Researcher: The target is a DUF1249 domain-containing protein.

Target sequence: MQESPKIWRLYNRLLSIAIDEFRDIVESGEIFCSNITKEPLKLRLYLCDESFIDIYYSIKGKYSYHWNRMLTHNEIYRHDNAPHFRWQKLSTFPKHFHNGSENNVISSSLSDDPETAIREFLNFVMEKLKRKN

Starting minibinder: MEKTPEEVAKMDNDDIYFYYRSEEGLYKIFEQTKEYFRRYKETGDEKALRLGLALYKILEMFRPELVEEVEEVLQ

Here is the predicted structure of the unmutated complex.
Amino acid sequence: MQESPKIWRLYNRLLSIAIDEFRDIVESGEIFCSNITKEPLKLRLYLCDESFIDIYYSIKGKYSYHWNRMLTHNEIYRHDNAPHFRWQKLSTFPKHFHNGSENNVISSSLSDDPETAIREFLNFVMEKLKRKN
Amino acid sequence: MEKTPEEVAKMDNDDIYFYYRSEEGLYKIFEQTKEYFRRYKETGDEKALRLGLALYKILEMFRPELVEEVEEVLQ
């Protein structure tokens, strides 16, 4: 099974959702690819407030949604399912959510389904941006 | 602790992504990658190329602005 075409199609689908359905907060996006192997490495979404979201998926079912607000707010928001021993007590383990900073970790209810997950995450981002504006 | 280039070469993409996404200042990785590519270019050392490529993937993921300079060593 070719690993790259499945992940390519996934990132393109997620980018389409972000651009078509969340244009109010998403200005553009880019799939980062290896110059050597041509494999997709991650999807980046550039937001209207100069922050960005890095999205990672692997065929093994690992993922990360990372909203980087370090430039403007010194904050990060990240859902991922990397099974770090430190989070083993969370009811959603291995899923966890870094809520504002690396060390502020709570349970993650983000869907494992990618098309559902991106909508959930971008709705969270949109609500955060509305409250600050 | 810091992973050796040989250890990095055995890591899959998930291991690399989740280990290095929080690393600050990947500058040592950048310099090491250039050194491995330089060694390959000057001597044909295939192991140096393999190890350099392993470190190069880290830069592609997390410091893409540094990638062109590293690639120029192989030109």

Modeller: Every structure and binding effect here is predicted by computation, not measured.

Researcher: The first trial makes binder mutations K57G, P64L and V67Q. K57 forms a salt bridge with target E39, P64 rests against target F32, and V67 grazes target N35. What happens?

Modeller: Predicted affinity decreases sharply, and no reliable bound pose emerges. Glycine removes the charge and may loosen the binder's fourth helix, though any of the three could contribute. The starting sequence remains the working design.

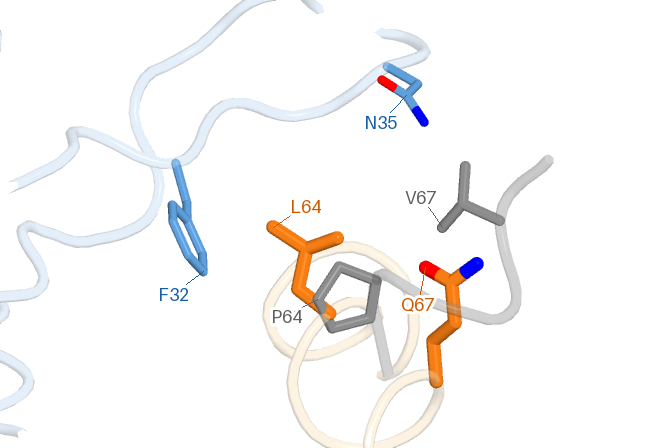
P64L and V67Q beside target F32 and N35, with old side chains gray, new ones orange and target residues blue. Throughout, dashed lines are the polar contacts of just the one model drawn; a bond that most other predictions lack is treated as absent in the text.

Researcher: What about D14N with L53F? D14 hydrogen-bonds to target Y56 and S58 and lies against target K62, while L53 only brushes target I36.

Modeller: There is a large decrease in predicted affinity, and the binder's placement becomes uncertain. Asparagine loses the negative charge and swaps an acceptor for a donor, which may suit those two hydroxyls less well.

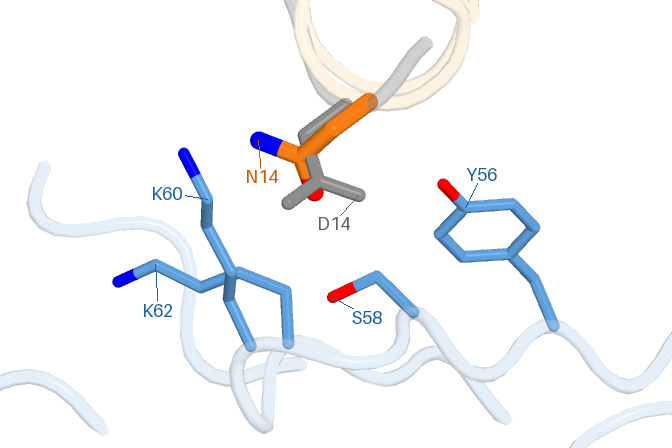
D14N among target Y56, S58, K60 and K62.

Researcher: Suppose D14N comes with D12E instead. D12, in a loop, forms a salt bridge with target K60.

Modeller: Predicted affinity again decreases steeply, without a dependable pose. Suspicion falls on the shared D14N, but it is never tested alone, and glutamate's extra length could also matter.

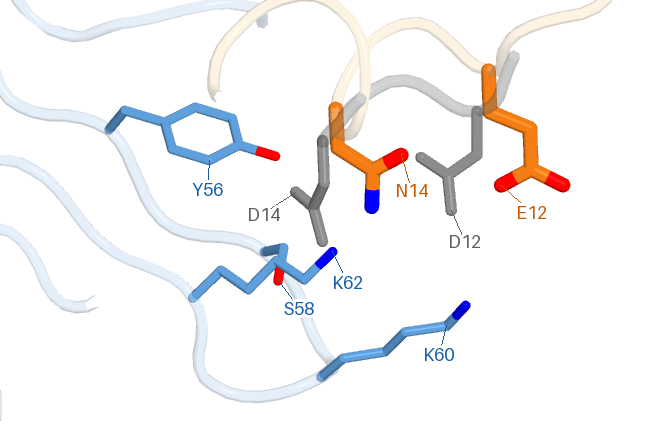
D14N and D12E near target Y56, S58, K60 and K62.

Researcher: Next are Y17V and M61A. Y17 leans on target Y56; M61 touches target L41 and makes a backbone hydrogen bond with target K42.

Modeller: The pair greatly decreases predicted affinity and leaves the complex unresolved. Both side chains shrink, so lost nonpolar packing is a plausible cause.

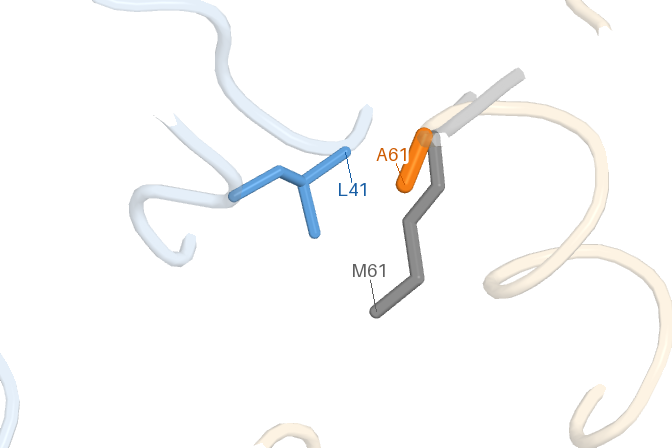
M61A next to target L41.

Researcher: How do R21N, Y56V and E60M fare? R21 pairs with target D80 but also presses against the like-charged target R78. Binder Y56 contacts target I36. E60 sits against target S34 and L41, hydrogen-bonding to that serine and the target N35 backbone.

Modeller: Predicted affinity decreases heavily, with no convincing pose. Methionine cannot replace glutamate's hydrogen bonds, and the two shorter residues may fall short of their partners.

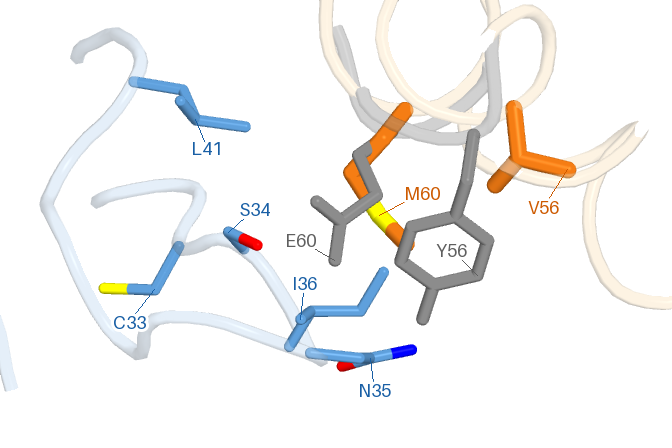
E60M and Y56V by target S34, N35, I36 and L41.

Researcher: And K57E with E60R, reversing the charges that face target E39 and the target's S34 loop?

Modeller: A large decrease in predicted affinity follows, and the binder finds no clear seat. E57 would probably repel target E39, while arginine cannot accept hydrogen bonds as glutamate does.

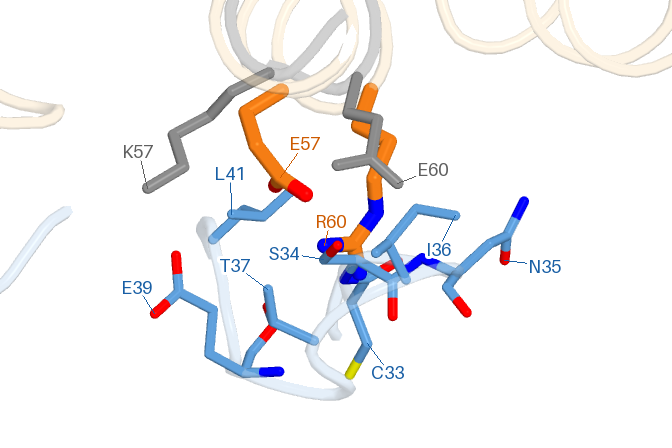
E60R and K57E laid onto the earlier pose, near target S34, N35, E39 and L41.

Researcher: Another trial combines D12E, at the salt bridge to target K60, with E60H, at the bonds to target S34 and N35.

Modeller: Predicted affinity decreases markedly, and the new contacts cannot be assigned. Histidine may lack the charge and geometry for that loop, although D12E could share the blame.

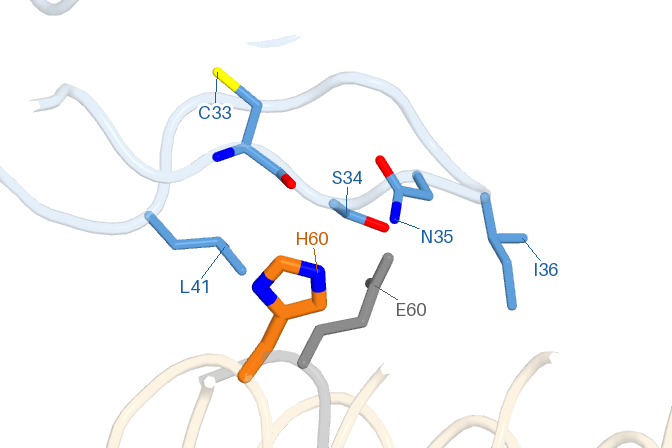
E60H alongside target S34, N35 and L41.

Researcher: What do F18M and Y56I do? F18 nestles among target Y56, K62, S64, D80 and A82, and binder Y56 meets target I36.

Modeller: They decrease predicted affinity substantially, leaving no trustworthy pose. Both replacements are hydrophobic, which suggests that a broad, flat ring matters at one or both positions.

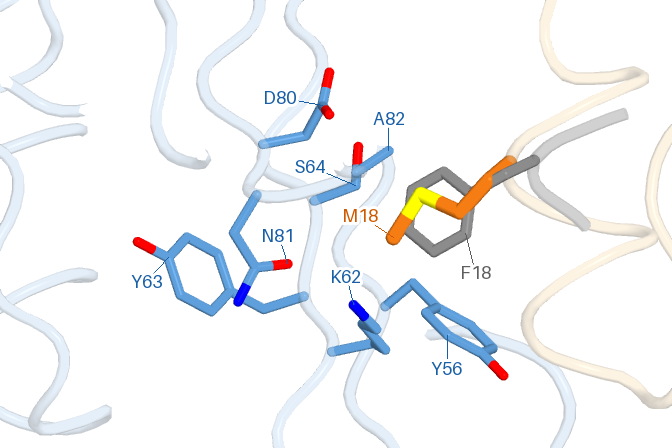
F18M amid target Y56, K62, S64, D80 and A82.

Researcher: Now D14Y, K57Y and E60Y. D14 bonds to target Y56 and S58, K57 to target E39, and E60 to target S34 and N35.

Modeller: Predicted affinity decreases by a wide margin, and the bound arrangement is unclear. Bulky neutral rings probably cannot reproduce those polar pairings.

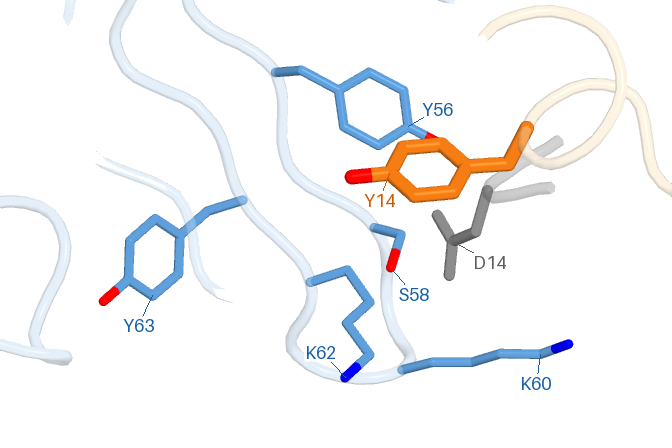
D14Y laid onto the earlier pose, beside target Y56, S58 and K62.

Researcher: What about R21M and V67A? R21 sits by target R78 and D80, and V67 skims target N35.

Modeller: Predicted affinity increases, and both mutations enter the working design. M21 lies against target H66 and R78, while A67 has no lasting target contact. The salt bridge to target D80 goes, as does the one between binder K57 and target E39. Methionine plausibly relieves repulsion from R78 while preserving packing. The earlier R21N also removed the charge, but it is shorter, polar and came with other interface changes. The contribution of V67A cannot be separated out.

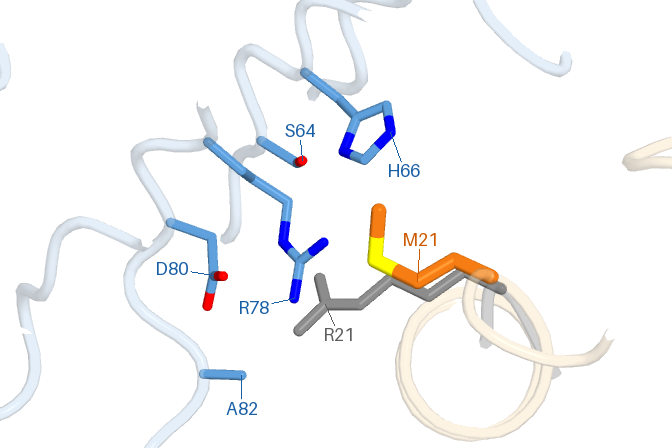
R21M near target H66, R78 and D80.

Researcher: On that design come Y17Q, Y56E and F62I. Y17 contacts target Y56, binder Y56 contacts target I36, and F62 just reaches target K42.

Modeller: Predicted affinity decreases strongly, with no settled pose. Losing three aromatic rings probably costs packing, and glutamate is a poor partner for isoleucine.

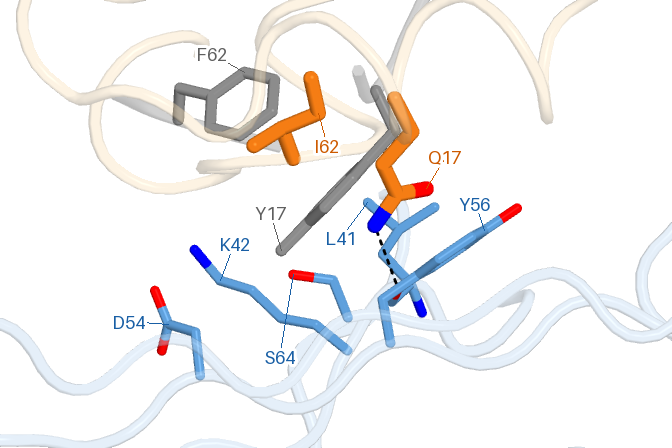
Y17Q and F62I by target L41, K42 and Y56.

Researcher: How about Y17W, E60Y and P64M? Y17 rests on target Y56, E60 bonds to target S34 and N35, and P64 now only grazes target F32.

Modeller: The result is a large decrease in predicted affinity. Yet W17 reaches target K42, Y56 and S64, and M64 meets target F32. Y60 spreads over target F32, C33, S34 and L41, bonding to the C33 backbone. Other contacts form too, but binder F18 loses touch with target Y56. That shift and the loss of glutamate's hydrogen bonds may outweigh the added packing.

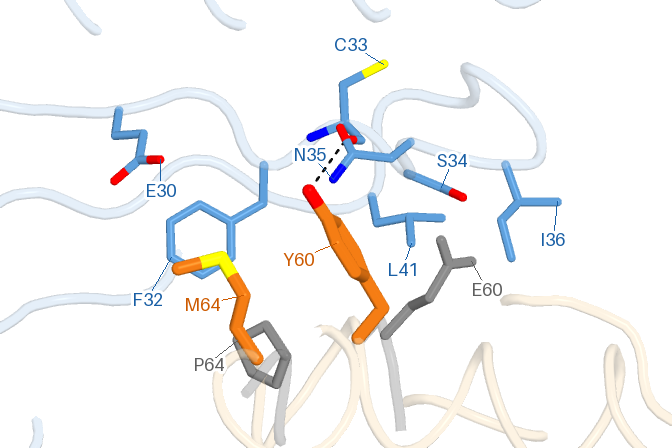
E60Y and P64M beside target F32, C33, S34 and L41.

Researcher: Next come S22D, G25A and F62V. In a binder loop, S22 hydrogen-bonds to target E102 and G25 has no regular target partner. F62 brushes target K42.

Modeller: Predicted affinity decreases sharply. Neither D22 nor A25 holds a target contact, though V62 makes a backbone hydrogen bond with target K42 and binder Y56 gains a bond to target N35. Aspartate probably turns a hydrogen bond into repulsion from target E102, and alanine might strain the loop.

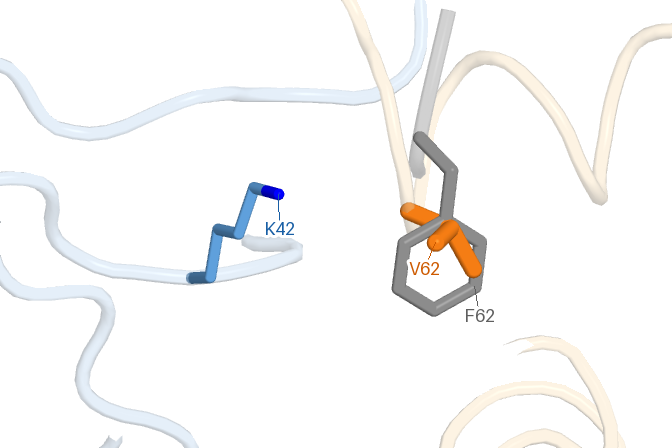
F62V next to target K42.

Researcher: And N13S with E60Q? N13 hydrogen-bonds to target E39, and E60 to target S34 and N35.

Modeller: Together they greatly decrease predicted affinity, and the binder cannot be placed reliably. Serine may be too short to reach, while glutamine keeps glutamate's size but loses a charge that likely strengthens its bonds.

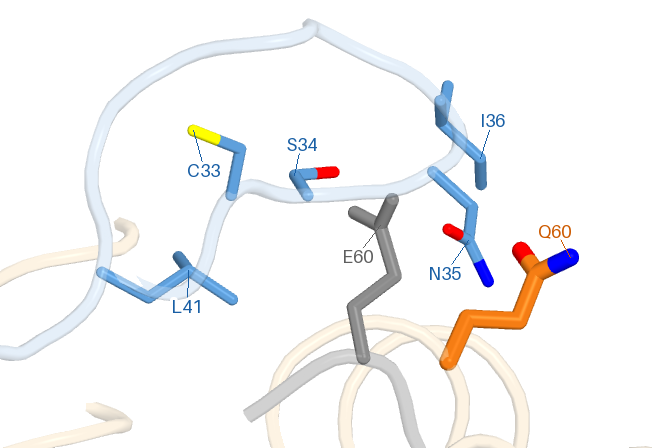
E60Q near target S34, N35 and L41.

Researcher: What follows from Y17V and M21R? Y17 lies against target Y56, and M21 against target H66 and R78.

Modeller: Predicted affinity decreases steeply, with no credible pose. Arginine presumably restores the repulsion from target R78, and valine removes a ring that may be needed for packing.

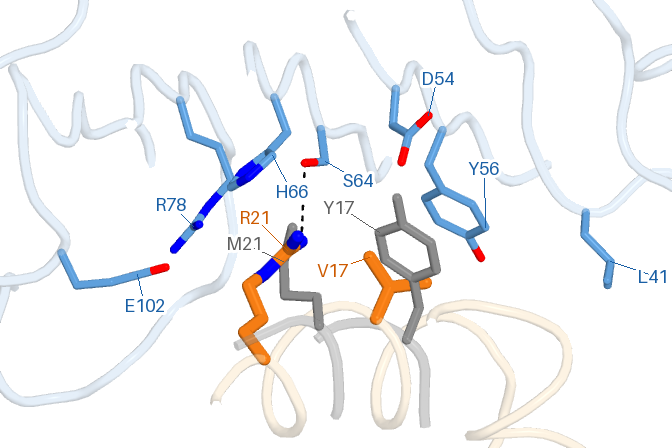
M21R and Y17V among target Y56, H66 and R78.

Researcher: Then E23F, I58V and E65D, in a loop, the fourth helix and the fifth helix respectively. None of the old residues steadily touches the target.

Modeller: Predicted affinity increases, so all three join the working design. The new residues make no steady target contacts either, leaving the gain unexplained by the interface.

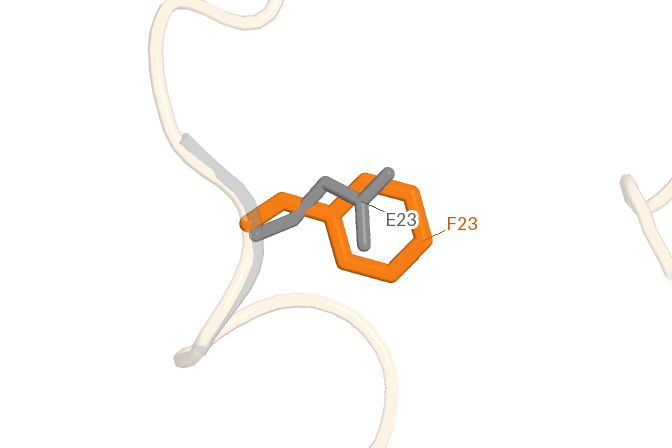
E23F, with no target residue close enough to draw.

Researcher: What about S22H and M61D? S22 bonds to target E102, and M61 makes a backbone hydrogen bond with target K42.

Modeller: There is a large decrease in predicted affinity and no dependable pose, so the working design stands. Histidine may not fit where serine does, and aspartate could destabilize the fourth helix.

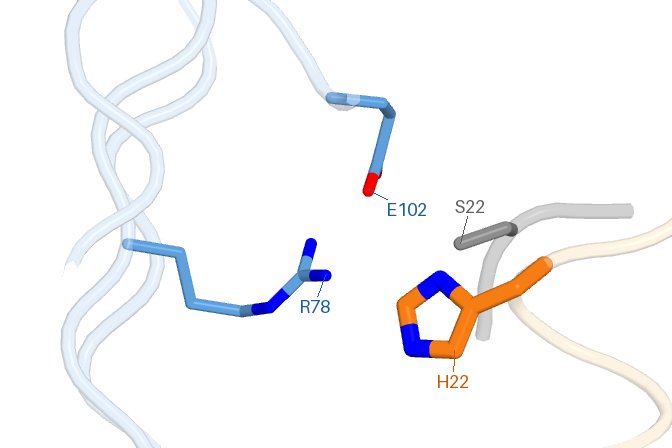
S22H laid onto the earlier pose, near target R78 and E102.

Researcher: Which design is best overall?

Modeller: The one carrying R21M, E23F, I58V, E65D and V67A, with a large increase in predicted affinity over the start and a confidently modelled interface.

Its sequence: MEKTPEEVAKMDNDDIYFYYMSFEGLYKIFEQTKEYFRRYKETGDEKALRLGLALYKVLEMFRPDLAEEVEEVLQ

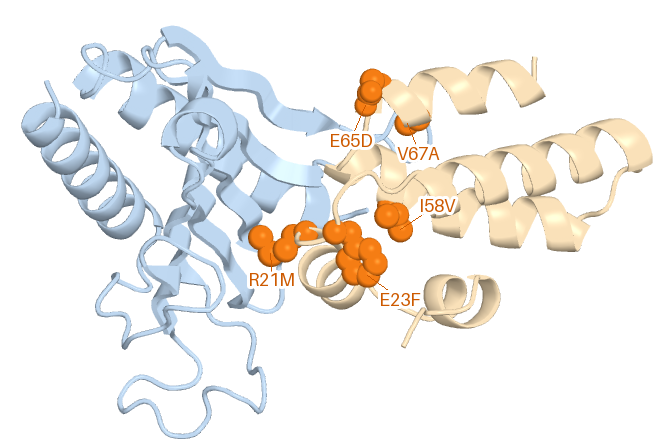
The final complex, with the target pale blue, the binder pale orange and side chains that differ from the start as orange spheres.

Researcher: What does this target want from a binder?

Modeller: Against the target's strands, the predictions favor aromatic Y17 and F18 around target Y56, an acidic D14 bonding to target Y56 and S58, and an uncharged, flexible M21 beside target H66 and R78. At the target's S34 loop they favor glutamate at binder position 60, with binder Y56 on target I36 and E71 bonding to target N35.

Around these, binder D12 pairs with target K60, S22 with target E102, and P64 with target F32, while M61 keeps its backbone bond with target K42. Binder N13 and K57 engage target E39, the salt bridge being present again in the final design.

The predictions disfavor trimming the interface aromatics, replacing D14 or E60, placing like charges near target E39, R78 or E102, and adding bulk at the expense of polar bonds. Since every trial changes several residues, each single-position preference remains an inference.